# Mutations in a minibinder against a DUF6817 domain-containing protein

The target was a DUF6817 domain-containing protein from a Planctomycetaceae bacterium.

Target sequence: MALAIDSMTDFLIDFGAKEVPHTNKNYFAHAVGVYRDMRKWQADDEVCRAAMFHSIYGTEGFQTLTLPLNRRDELRDLIGVRAEKLVYANCAMQRQAFYCAVADYDDHYRLPDRLTGGWLELTRCDFEDLMRLHLCDFLELVERTAMWDYERSTMALMSERLGGVMRQAYLETFAREPQLD

Starting binder sequence: GIIEQLMEQIIAKLKELKEKDPETADETQEIIDIAKEAKGKGPNNPKFRPLLKELQSKVQKVLGAVIDAPVPNDEATDLAAEILYLIMLIKGHL

All structures and changes in binding described here were predicted, not measured.

## T77F

T77F made the binder more likely to bind, by the model. In the binder's fourth helix, T77 had rested only against target R36, whereas the phenylalanine also covered V32 and G33. A glycine leaves a helix surface open, and the ring probably helped by filling that space. The gain came despite the loss of binder L63's contact with target V32, and of binder D74's packing and D78's salt bridge with target R36. This mutant became the reference, the design on which further mutations were made and judged.

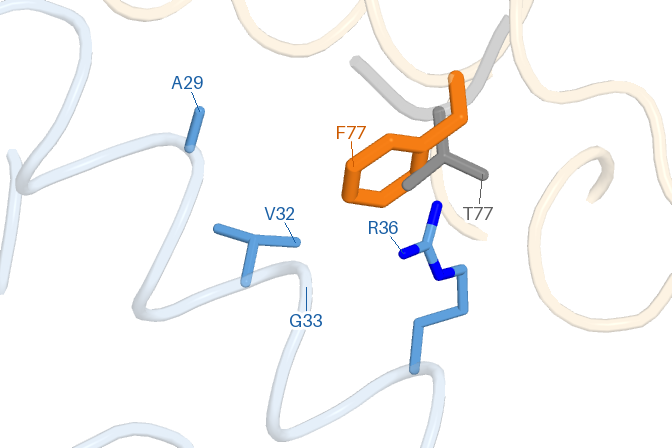
T77F beside target A29, V32, G33 and R36, with the old side chain gray, the new one orange and target residues blue. Throughout, dashed lines are the polar contacts of just the one model drawn; the description keeps to bonds found in a majority of the models.

## Q60S+L84F+M88S

The predicted effect of Q60S+L84F+M88S was strongly negative. In the binder's third helix, S60 kept the glutamine's hydrogen bond to target T9 but lost those to D10 and the D6 backbone. Binder F84 touched target T9 and I13, where leucine had touched I13 and F28. Binder M88 had spread across target I13, G16, A17, T23 and F28; serine hydrogen-bonded to the backbone of I13 and A17 but packed only against F28. Lost hydrophobic coverage was a plausible cost, although no single mutation could be blamed. The reference stood.

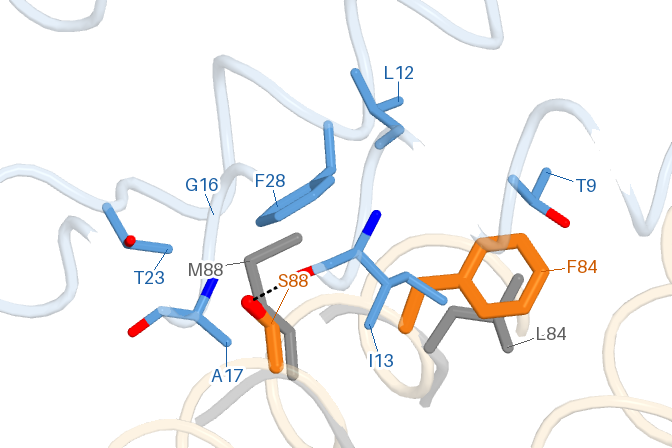
M88S and L84F with target T9, L12, I13, G16, A17, T23 and F28.

## A81V+I90V+G92S

With A81V+I90V+G92S, the model rated the binder more likely to bind. Binder A81 had only grazed target F28, while valine settled against F28, A29 and V32. Likewise, binder S92 rested on target A17 and V20, which glycine had hardly reached. Binder position 90 made no lasting target contact with either side chain. Modest enlargement at 81 and 92 seemed to fill gaps, but their contributions could not be separated. All three mutations joined T77F in the reference.

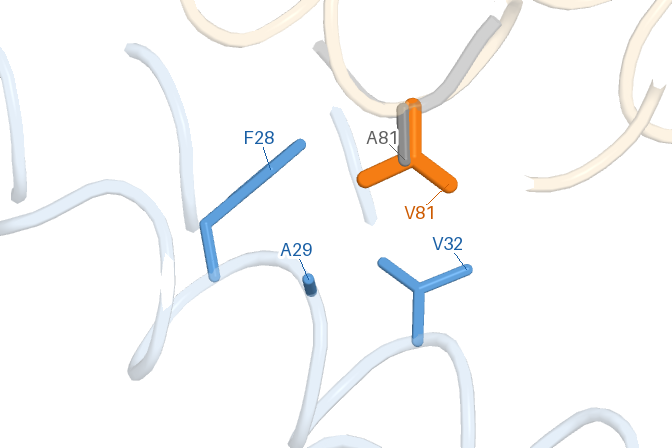
A81V with target F28, A29 and V32.

## D74W

D74W left the binder far less likely to bind, by the model, and was discarded. The aspartate, in the fourth helix, had formed a salt bridge with target R36. Tryptophan lay against the same arginine without balancing its charge, and binder I67 lost contact with target Y35. The missing charge, the added bulk or both may have been responsible.

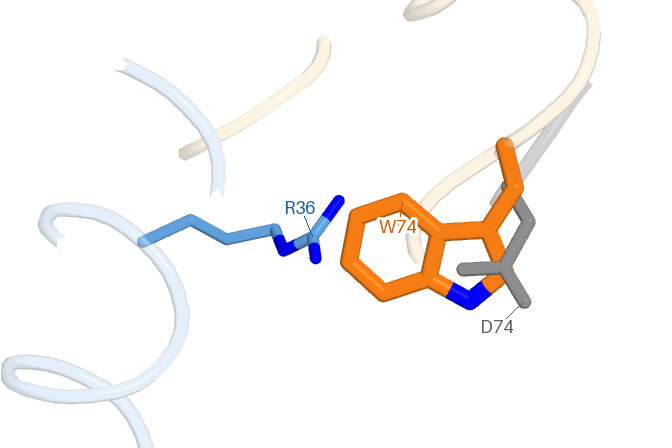
D74W next to target R36.

## K39Y+F77S+S92G

For K39Y+F77S+S92G, the predicted effect was negative. Binder S77 hydrogen-bonded to target R36 but left V32 and G33 uncovered, and binder G92 scarcely reached target A17 and V20. Position 39, in the binder's second helix, had no stable target contact before or after. New salt bridges linked binder D74 to target K40 and binder D78 to target R36, and binder I67 met target R39. These apparently could not repay the lost packing, and the reference was kept.

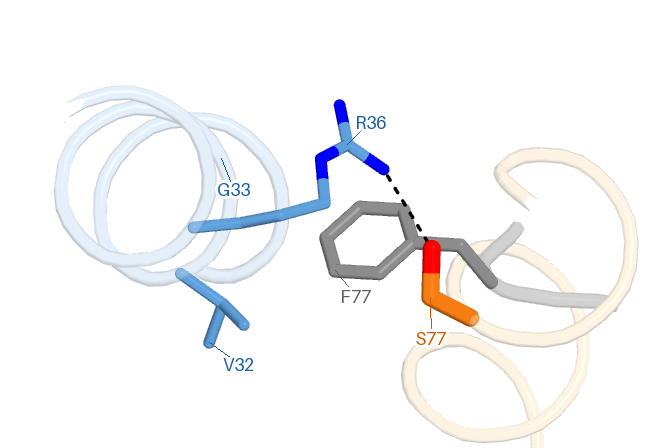
F77S with target V32, G33 and R36.

## L63E+F77M+M88R

The L63E+F77M+M88R mutant was far less likely to bind, according to the model, and was set aside. It could not be placed reliably on the target, so its contacts were unknown. In the reference, binder L63 touched target I5, binder F77 covered target V32, G33 and R36, and binder M88 occupied the patch around target I13 and F28. Burying charge in such largely nonpolar surroundings is usually costly, which suggested a reason at 63 and 88 without clearing F77M.

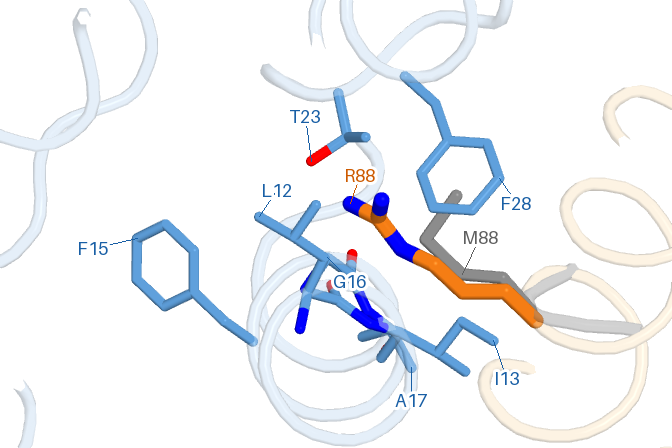
M88R, with the mutant laid onto the reference's pose, among target L12, I13, F15, G16, A17, T23 and F28.

## F77E

On its own, F77E had a strongly negative predicted effect. The glutamate lay along target R36 and formed a salt bridge with it, but gave up V32 and G33. Binder D74 meanwhile lost its own bridge to that arginine, while binder L63 regained target V32. The mutant thus appeared to swap one ion pair for another at the price of the ring's hydrophobic cover. F77 stayed in the reference.

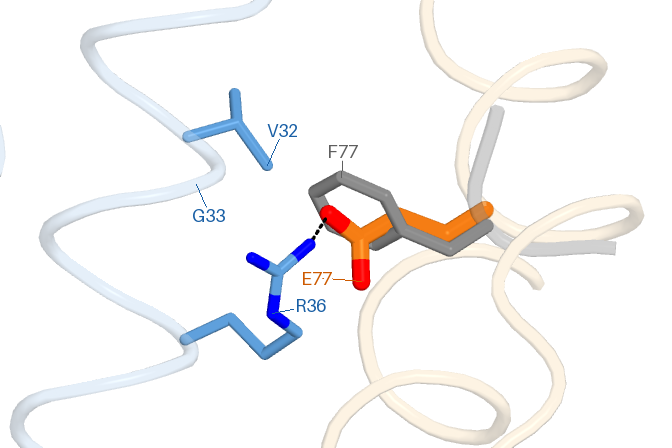
F77E with target V32, G33 and R36.

## V71D

V71D left the binder about as likely to bind as the reference, by the model. Neither side chain at this binder loop position engaged the target consistently, which probably explained why a new charge was tolerated. The mutation was not carried forward.

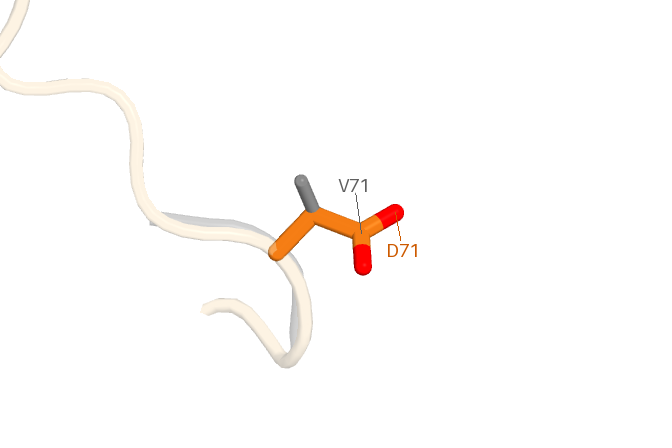
V71D, with no target residue near enough to be drawn.

## E82D

The predicted effect of E82D was essentially neutral. In the binder's fourth helix, E82 had both leaned on target K25 and paired with its charge. The shorter aspartate kept only the salt bridge, suggesting that the extra packing mattered little. The reference retained E82.

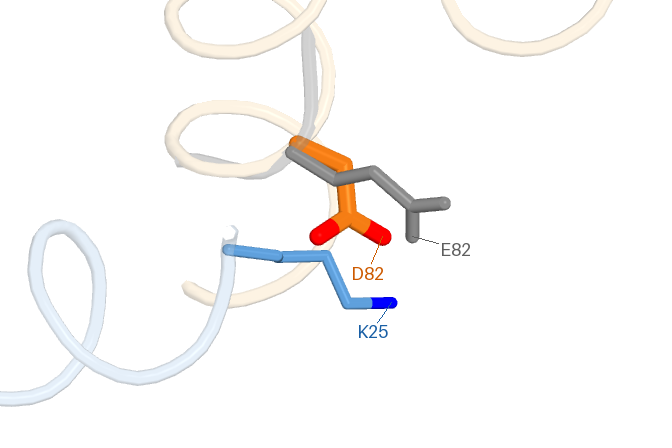
E82D next to target K25.

## D68E

By the model, D68E made binding neither appreciably more nor less likely. Either acid reached from the binder's third helix to form a salt bridge with target R39, and in the mutant binder I67 also touched that arginine. The flexible arginine could presumably accommodate both lengths. D68 was kept.

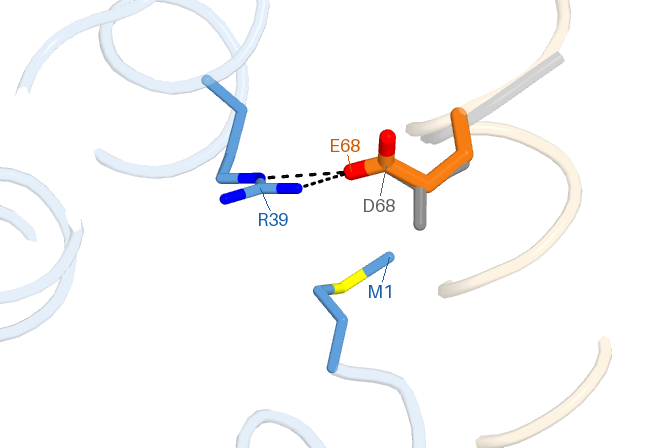
D68E with target M1 and R39.

## Q60H+I67Q+D68F

Q60H+I67Q+D68F had a large negative predicted effect and was dropped. No dependable bound arrangement emerged. In the reference, binder Q60 hydrogen-bonded to target T9 and D10, binder I67 lay against target Y35 and R36, and binder D68 paired with target R39. Changing all three may have undone the third helix's hold, but the share of each remained unknown.

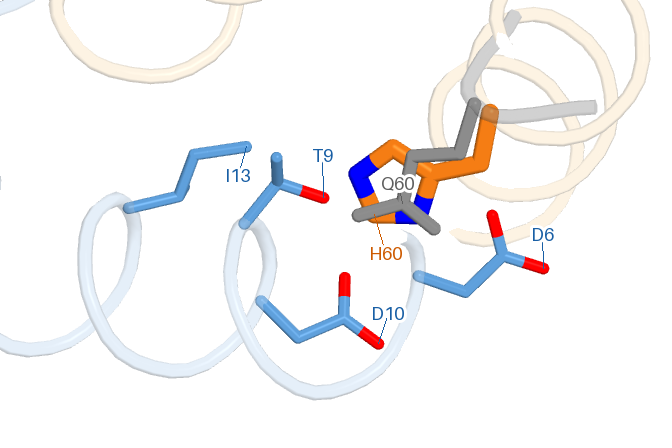
Q60H with target D6, T9, D10 and I13.

## Q56R+V81P+E82A

The model found Q56R+V81P+E82A far less likely to bind, and gave no trustworthy placement from which to read new contacts. Binder Q56 had hydrogen-bonded to target D10 and touched I13, binder V81 had fitted against target F28, A29 and V32, and binder E82 had paired with target K25. Alanine could not keep that ion pair, and proline might have distorted the fourth helix, though neither explanation was tested alone. The reference was unchanged.

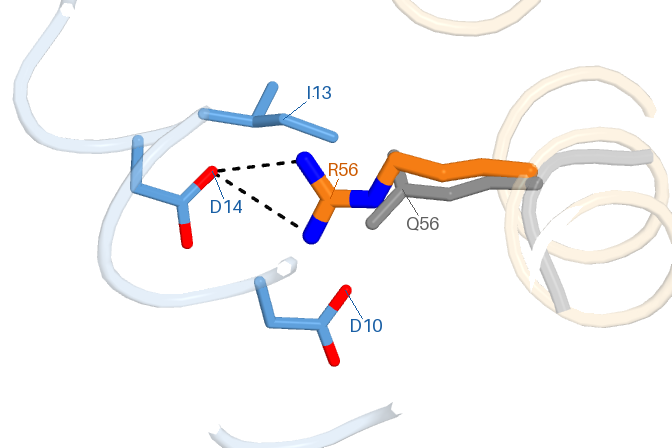
Q56R with target D10, I13 and D14.

## Q60R

For Q60R, the predicted effect was strongly negative. Arginine formed salt bridges with target D6 and D10, packed against both and hydrogen-bonded to the D6 backbone. However, the glutamine's hydrogen bonds to target T9 and D10 disappeared, as did binder Y85's contact with target N24. The site seemed to reward a particular hydrogen-bond geometry more than complementary charge, and Q60 remained.

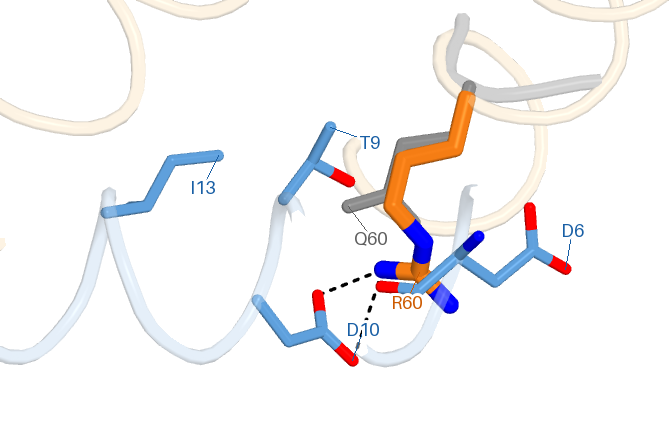
Q60R with target D6, T9, D10 and I13.

## D68Y+F77A+L84F

D68Y+F77A+L84F made the binder far less likely to bind, by the model, and was not adopted. Its position on the target was too uncertain to assign contacts. Tyrosine lacked the charge that had paired with target R39, alanine lacked the ring that had covered target V32, G33 and R36, and phenylalanine added bulk where leucine had met target I13 and F28. Any of these could have contributed.

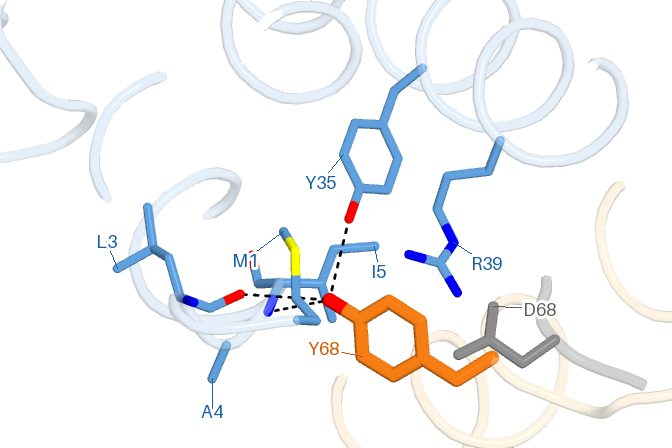
D68Y with target M1, L3, A4, I5, Y35 and R39.

## D68N+F77I+L89P

A strongly negative predicted effect followed from D68N+F77I+L89P. Binder N68 held target R39 by a hydrogen bond in place of a salt bridge, and binder I77 kept target R36 but missed V32 and G33. Binder P89 only brushed target V20, on which leucine had rested, and may also have strained its helix. Added contacts of binder L63 with target V32 and binder Y85 with target T23 evidently did not compensate. The loss could not be traced to one mutation, and none was kept.

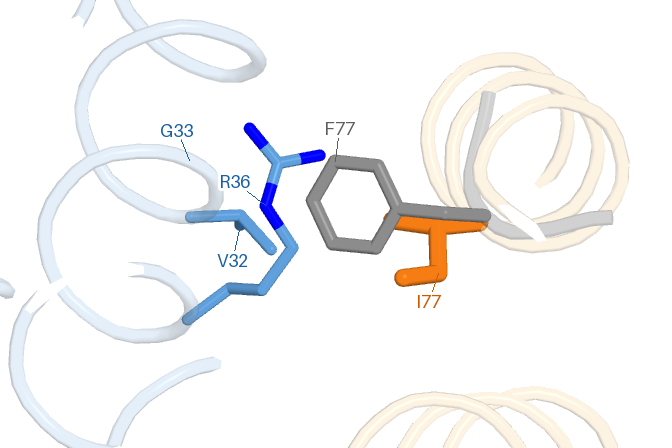
F77I with target V32, G33 and R36.

## The final design

The best design was T77F+A81V+I90V+G92S. By the model, it was far more likely to bind than the starting binder, and its interface was predicted with confidence.

Final binder sequence: GIIEQLMEQIIAKLKELKEKDPETADETQEIIDIAKEAKGKGPNNPKFRPLLKELQSKVQKVLGAVIDAPVPNDEAFDLAVEILYLIMLVKSHL

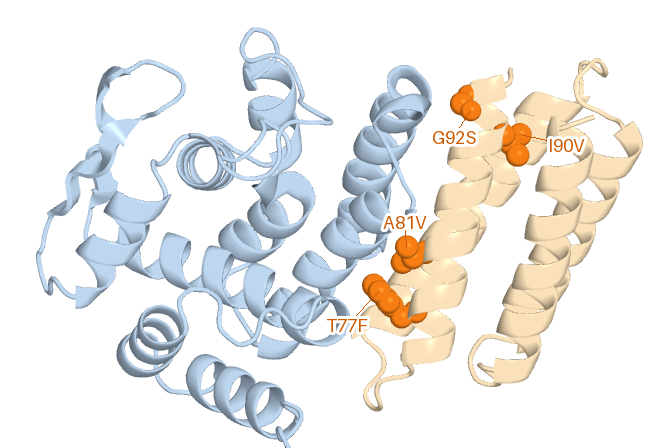
The whole final complex, with the target pale blue, the binder pale orange and the side chains that differ from the start as orange spheres.

## What this target wanted from a binder

The predictions favored close, largely nonpolar packing along the binder's fourth helix. The clearest preference was for phenylalanine at 77, spanning target V32, G33 and R36. Binder V81, L84, Y85 and M88 surrounded target F28, while binder L89 and S92 met target V20. Valine at 81 and serine at 92 were favored over smaller residues, though only as part of a group.

Among polar contacts, the predictions favored glutamine at binder position 60 for target T9 and D10, and aspartate over tryptophan at 74 for target R36. Either acid served at binder positions 68 and 82, opposite target R39 and K25 respectively. Binder Q56 and K91 added links to target D10 and D14, although neither was tested alone.

The predictions argued most directly against glutamate at binder position 77, tryptophan at 74 and arginine at 60. Combined mutations also cautioned, less conclusively, against prolines in the fourth helix, small residues at 77 or 88, and charges at 63 or 88. A new salt bridge was a poor predicted trade when it displaced well-fitted packing or hydrogen bonds.